Interviewer: A phenylalanine stands at one end of a helix in our target, a putative bacterial pterin-4-alpha-carbinolamine dehydratase. The target sequence is: MSLSDQHCTPCQGGVEPMAETAAREHLTALPEWELAEGGRRLRRARDFPDFARALDFVNRVGELAEREGHHPDLALGYGYVRIELYTHKIDGLHENDFILAAKIDRL

The starting minibinder, 63 residues long, is: QSPFEILRELYEEIKKGDLSNKEFYKLVKKFIKKHGNKYLTLIDPNGGKGEKPPEIIIRAPDN

Backbone model:
Amino acid sequence: MSLSDQHCTPCQGGVEPMAETAAREHLTALPEWELAEGGRRLRRARDFPDFARALDFVNRVGELAEREGHHPDLALGYGYVRIELYTHKIDGLHENDFILAAKIDRL
Amino acid sequence: QSPFEILRELYEEIKKGDLSNKEFYKLVKKFIKKHGNKYLTLIDPNGGKGEKPPEIIIRAPDN
């Protein structure tokens, strides 16, 4: 079962963030993404022809995030979007972050 | 109110705009000021003086 076929679930408090080695294993399924902040963040950027298409993408990400109950941080600029994922409760990466990243790639 | 619901409202206001960077900046600044937003931040690297467009930062409410 691929990551994009799974669904995000509520993260329990007190769970340790994913170790960087495990995060890198998950990252092999997400070639357009990279780790940041010592493996505590998952990041990608996308380019678009103009602002309208970048904004449309942000709205589509928003709809997905609402359905999954898990949300990215976004930077919306003229012709680009930067995306950052992590789980606030653990200040690091969780399976949900990789699931949502895979779903974002299919938008 | 989540940042994505607020951003959807902004989209409905502008829709298919061929807005210049200055027009876009003014609209977004006005919109963010109106909604009093801890989740939406306007970053303007040139203080409104340059040709580089600003960024809208959308922070996740909770995960």
């Amino acid at each position: 079962m691929s990551l994009s076929d799974q669904h995000c679930t509520p993260c329990q408090g007190g769970v340790e963030p994913m170790a960087e080695t495990a995060a890198r294993e998950h990252l092999t399924a997400l070639p357009e993404w990279e780790l940041a902040e010592g493996g505590r963040r998952l990041r990608r950027a996308r380019d678009f022809p103009d602002f309208a298409r970048a904004l449309d993408f942000v709205n589509r990400v928003g709809e997905l995030a609402e359905r999954e109950g898990h949300h990215p941080d976004l930077a919306l600029g003229y012709g680009y979007v930067r995306i950052e994922l992590y789980t606030h409760k653990i200040d690091g990466l969780h399976e949900n972050d990789f699931i949502l990243a895979a779903k974002i790639d299919r938008l | 109110q989540s940042p994505f619901e607020i951003l959807r409202e902004l989209y409905e206001e502008i829709k298919k705009g061929d807005l210049s960077n200055k027009e876009f900046y003014k609209l977004v600044k006005k919109f963010i000021k109106k909604h009093g937003n801890k989740y939406l931040t306007l970053i303007d690297p040139n203080g409104g003086k340059g040709e580089k467009p600003p960024e809208i930062i959308i922070r996740a409410p909770d995960n």

How do they meet?

Designer: Every structure and outcome here comes from prediction, with no experimental measurement of binding. That phenylalanine, target F51, touches binder I14 and F24. The binder's first helix lays L7 and Y11 against target L55, while binder I56 and I58 make backbone hydrogen bonds to target L76 and L74, pairing two strands. The binder's tail reaches target H71. This design is our initial reference.

Interviewer: What happens with the replacements F24Y and I56K?

Designer: The calculation strongly disfavors them, and no reliable pose emerges. Position 24 gains a hydroxyl where it met target F51, and position 56 gains a charge where it met target L76. Either could spoil a hydrophobic contact.

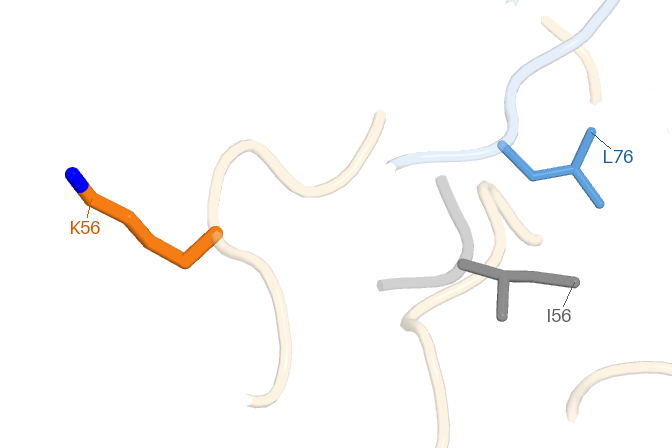
I56K is overlaid on the earlier pose beside target L76, with the old side chain gray, the new one orange and the target blue. Here and below, any dashes link polar atoms that lie close in one sampled model; the text goes by what most predictions agree on, which may be fewer bonds.

Interviewer: And L7F, Y11F and A60R?

Designer: This candidate is far inferior by the score. Binder contacts with target L55, N59 and H71 are all altered at once, and without a trustworthy pose the cause stays open.

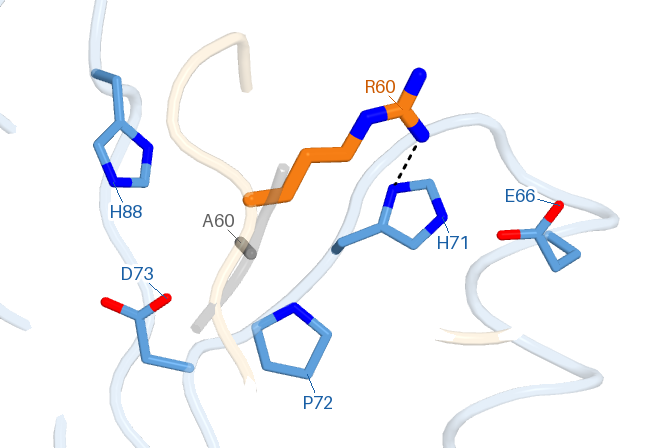
A60R is shown with target E66, H71 and D73.

Interviewer: What about L7Y, Y11L and I58D?

Designer: Heavily disfavored by the calculation, again with no dependable pose. Aspartate puts a charge where isoleucine covered target L74, a plausible cost, though both helix replacements facing target L55 may contribute.

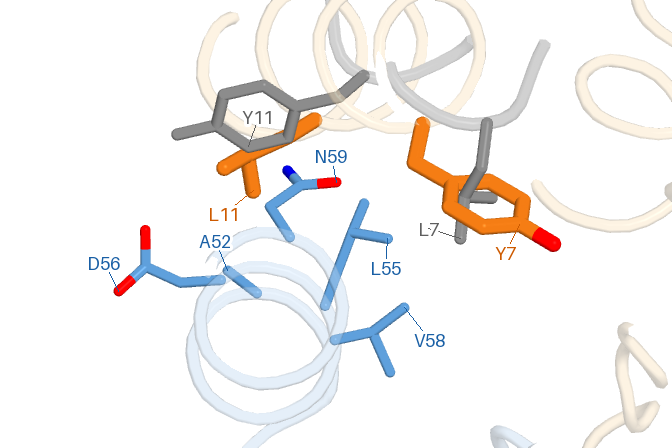
Y11L and L7Y appear near target L55 and N59.

Interviewer: How do I58V and A60Q fare?

Designer: They are inferior by the score. Both positions keep their backbone hydrogen bonds and their contacts, with target L74 and H71 respectively, so the contacts offer no explanation. Valine's smaller surface may matter.

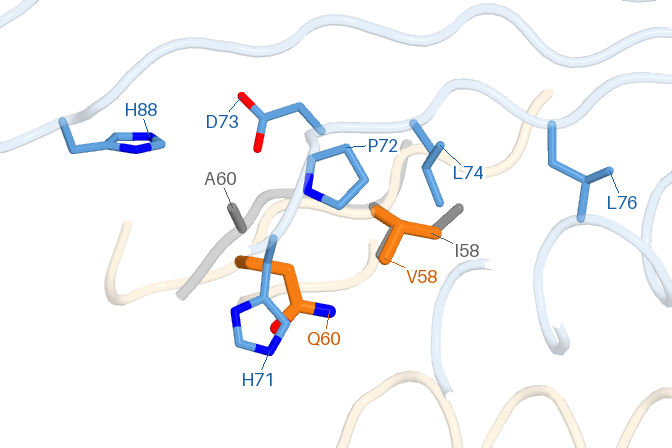
A60Q and I58V are drawn with target H71, D73 and L74.

Interviewer: Y11S with N63L?

Designer: The score is essentially unchanged, so the reference stays. Serine still touches target L55 and now hydrogen-bonds to target N59. Leucine gives up the tail's hydrogen bonds to target H70, H71 and Y86. Either those bonds count for little or the serine compensates.

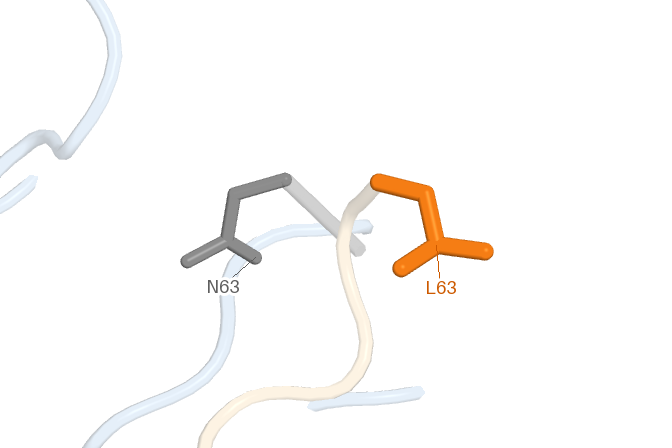
N63L is shown with the old binder overlaid on the new pose and no target residue close enough to draw.

Interviewer: What comes of F24K, K38P and R59K?

Designer: The calculation favors them, and this becomes the reference. Where binder R59 only grazed target D73, lysine forms a salt bridge. Binder K24 leaves target F51 and just brushes Y78, while position 38 has no lasting contact before or after. The first helix also gains contacts with target L55 and N59. No single replacement can take the credit.

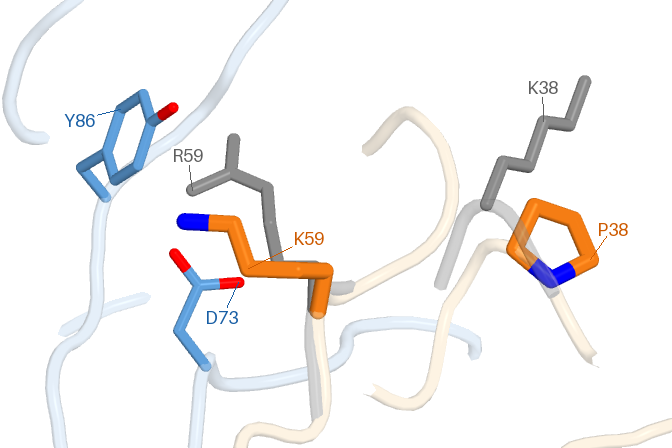
R59K and K38P are shown with target D73 and Y86.

Interviewer: And Y11R with G36K?

Designer: Superior by the score, so both carry forward. Arginine keeps the tyrosine's contacts with target L55 and D56, and its positive tip adds a salt bridge to D56. Binder I14 also settles against target F51. Position 36 stays off the interface, though an indirect effect is possible.

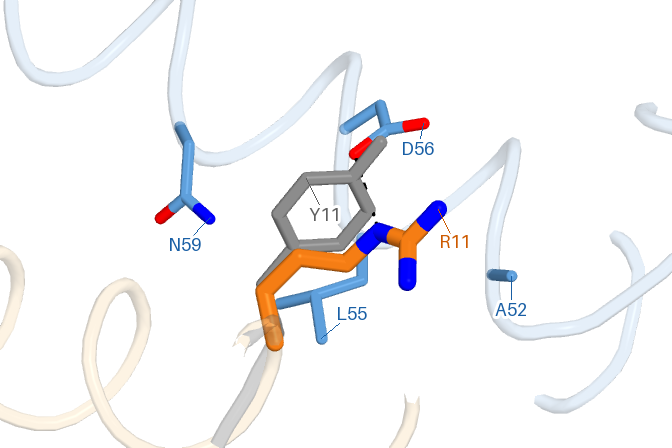
Y11R appears beside target L55 and D56.

Interviewer: What about P54L, E55F and A60R?

Designer: That combination is disfavored by the calculation. Binder position 54 still touches target Y78, but phenylalanine cannot keep the glutamate's hydrogen bond to target Y80 or its salt bridge to R82. Binder R60 pairs with target E66 yet loses the backbone bond to D73, and the tail sheds other contacts. The losses seem to outweigh the new charge pair.

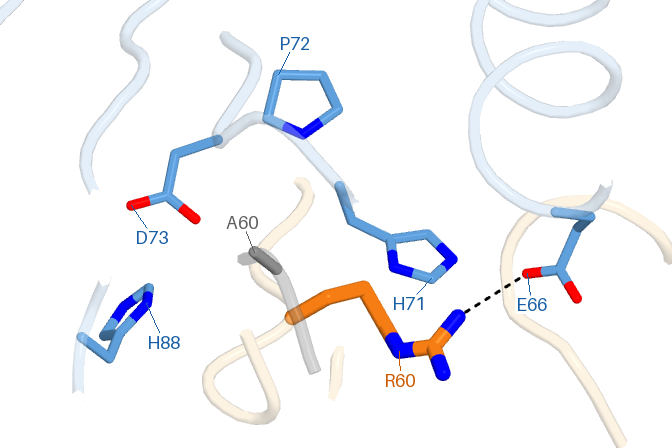
A60R is drawn with target E66, H71 and D73.

Interviewer: L7V and N63E?

Designer: The score hardly moves, and neither is kept. The shorter valine only skims target L55, and glutamate loses the hydrogen bonds to the backbone of target H71 and Y86. Again, the binder's last residue looks dispensable.

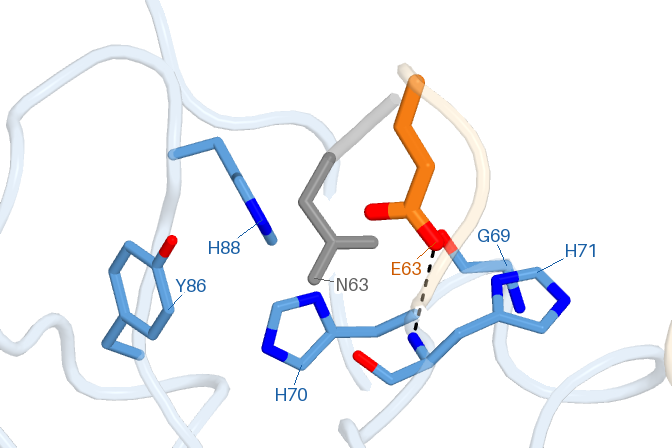
N63E is shown near target H70, H71 and Y86.

Interviewer: How about F4Y and L10F?

Designer: By the score, they are inferior. Binder Y4 hydrogen-bonds to the backbone of target P72 but no longer rests on L74. Binder F10 keeps target L55 and loses F51, while L7 and R11 come away from target L55. The bulkier side chains may unseat the helix.

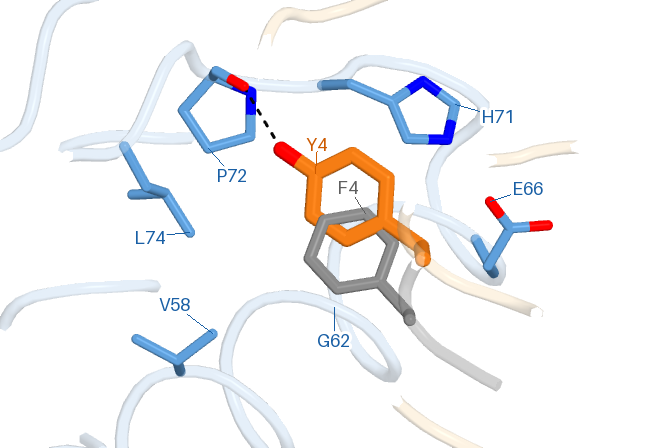
F4Y appears among target G62, H71, P72 and L74.

Interviewer: And E55H with I58Q?

Designer: The calculation disfavors this pair sharply, and the pose shifts. Histidine still touches target Y80 but loses the hydrogen bond to it and the salt bridge to target R82. Glutamine preserves the strand pairing while placing a polar amide against hydrophobic target L74. Both are plausible costs.

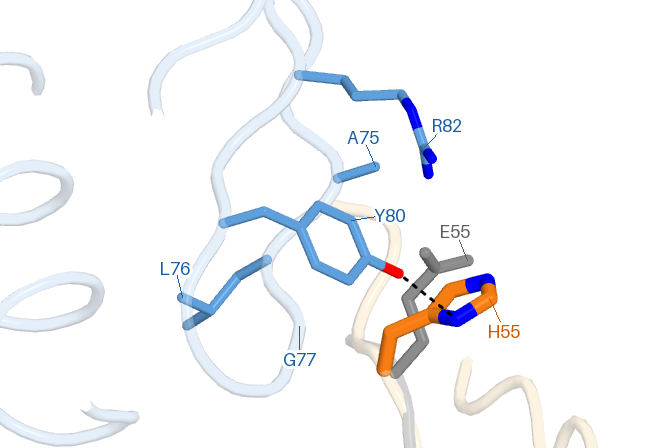
E55H is drawn with target A75, Y80 and R82.

Interviewer: What do L7F, R8Y and Y25H do?

Designer: They give a candidate inferior by the score. Binder F7 stays on target L55, Y8 adds a hydrogen bond to target E63, and H25 swaps packing on target Y78 for a backbone hydrogen bond. That lost packing may hurt, as may binder E5 approaching the like-charged target E66.

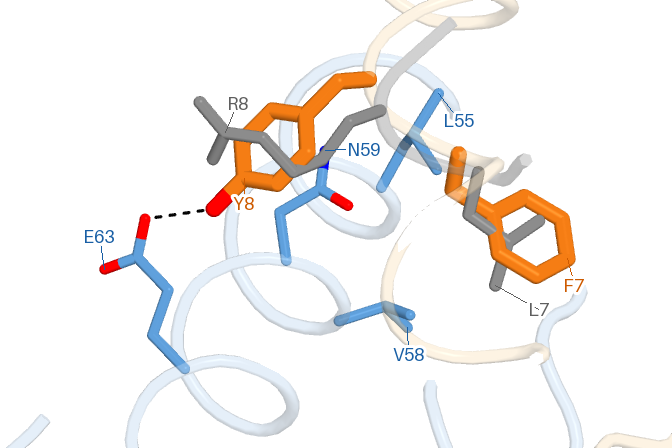
L7F and R8Y are shown with target L55, N59 and E63.

Interviewer: I58F and N63H?

Designer: Far inferior by the score. Phenylalanine reaches beyond target L74 to V58 and L76, but the binder's first helix loses contacts with target F51, L55 and N59. Histidine drops the tail's hydrogen bonds, a loss tolerated earlier, so I suspect the ring crowds the helix aside.

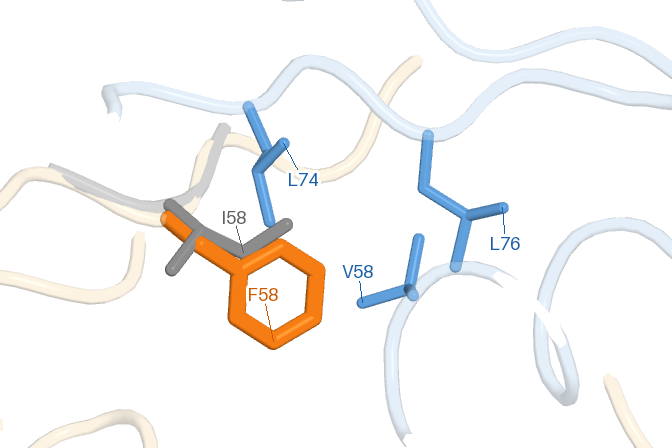
I58F appears against target V58, L74 and L76.

Interviewer: What about K15I, K59R and A60Y?

Designer: These are disfavored by the calculation. Position 15 has no stable target contact either way. Restoring arginine at 59 removes the salt bridge to target D73, and tyrosine at 60 keeps target H71 but loses the backbone bond to D73. Loosening the hold on that aspartate may be the cost.

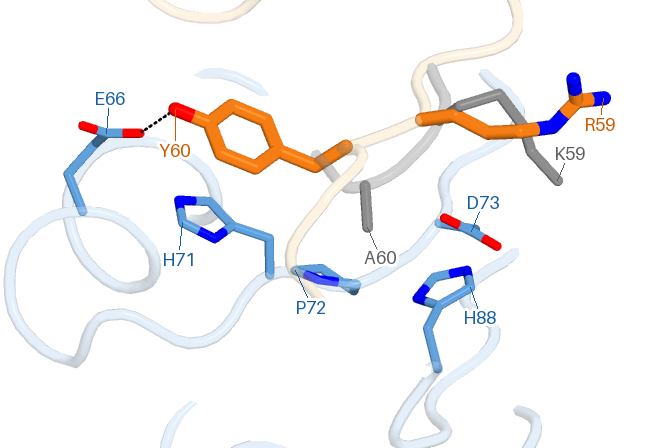
A60Y and K59R are drawn with target H71 and D73.

Interviewer: And R11S with I43K?

Designer: The calculation favors this candidate, making it the reference. Serine trades the salt bridge to target D56 for a hydrogen bond to N59 and still touches L55. Binder F4 gains target H71 and P72, and binder S2 bonds to target E66, although binder L10 and I14 lose contacts. The helix appears to reseat. Position 43 is off the interface, but serine gave no gain alongside N63L, so the lysine may share the credit.

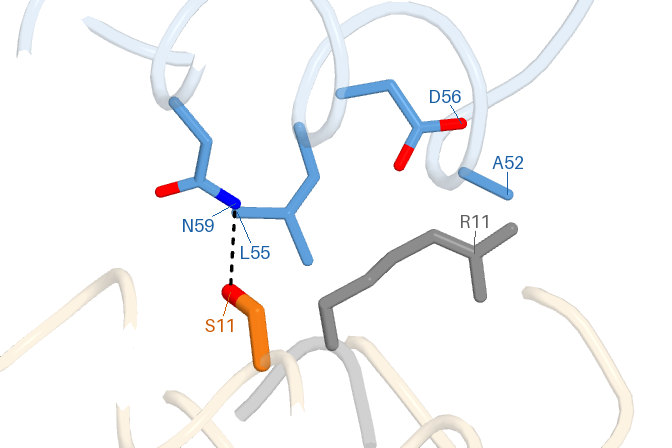
R11S is shown beside target L55, D56 and N59.

Interviewer: How do F4N and N63Y compare?

Designer: They are inferior by the score. Of the ring's contacts with target G62, H71, P72 and L74, asparagine keeps only G62, and binder S2 loses its bond to target E66. Tyrosine gives up the tail's hydrogen bonds, but given the earlier tolerance there, the missing ring at 4 is the likelier cause.

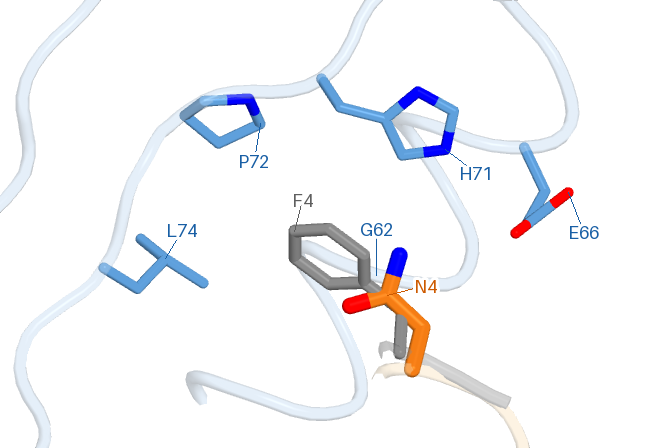
F4N appears with target G62, H71, P72 and L74.

Interviewer: R8S and K22S?

Designer: The calculation finds little difference, and the reference stands. Binder position 8 only grazes the target with either residue. Position 22 bonds to target Y78 through its backbone, which serine does equally well.

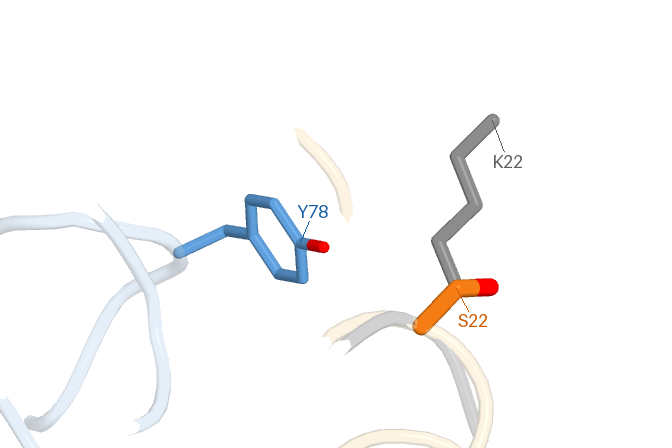
K22S is drawn next to target Y78.

Interviewer: And R8P with Y25H?

Designer: Disfavored by the calculation. Proline touches target N59 but tends to distort a helix, and binder F4 and L7 lose contacts. Histidine replaces the tyrosine's packing on target F51 and Y78 with a backbone bond to Y78. Either could be responsible.

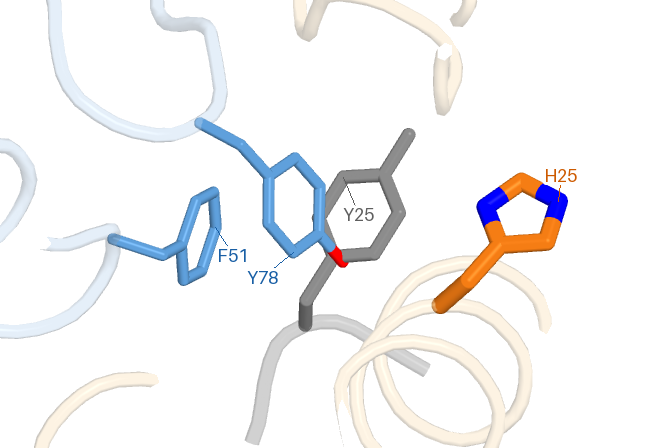
Y25H is shown with target F51 and Y78.

Interviewer: Which design comes out best overall?

Designer: The one carrying Y11S, F24K, G36K, K38P, I43K and R59K. It is far superior to the start by the score, with a confidently predicted interface. Its sequence is: QSPFEILRELSEEIKKGDLSNKEKYKLVKKFIKKHKNPYLTLKDPNGGKGEKPPEIIIKAPDN

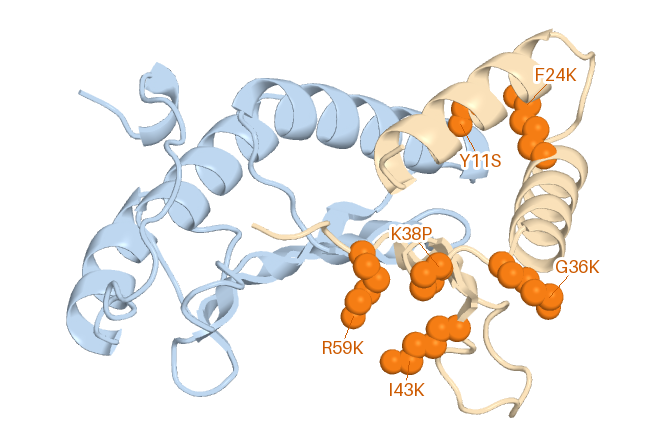
The final complex shows the target in pale blue, the binder in pale orange and the changed side chains as orange spheres.

Interviewer: So what does this target want from a binder?

Designer: The predictions favor a strand paired with target L74 and L76, with isoleucine at binder positions 56 and 58. Binder E55 suits target Y80 and R82, and a small A60 suits target H71 and D73. They also favor phenylalanine at 4 near target H71 and L74, tyrosine at 25 against target F51 and Y78, and an aliphatic residue at 7 facing target L55. Position 11 accepts a polar partner for target N59 or D56. Lysine at 59 accompanies a gain, although its salt bridge is not seen in the final model, and position 63 seems fairly permissive.

The predictions argue against charged or polar side chains at 56 and 58, a ring at 58, extra bulk at 60 and losing the acid at 55. These preferences are inferences, since every candidate combines replacements.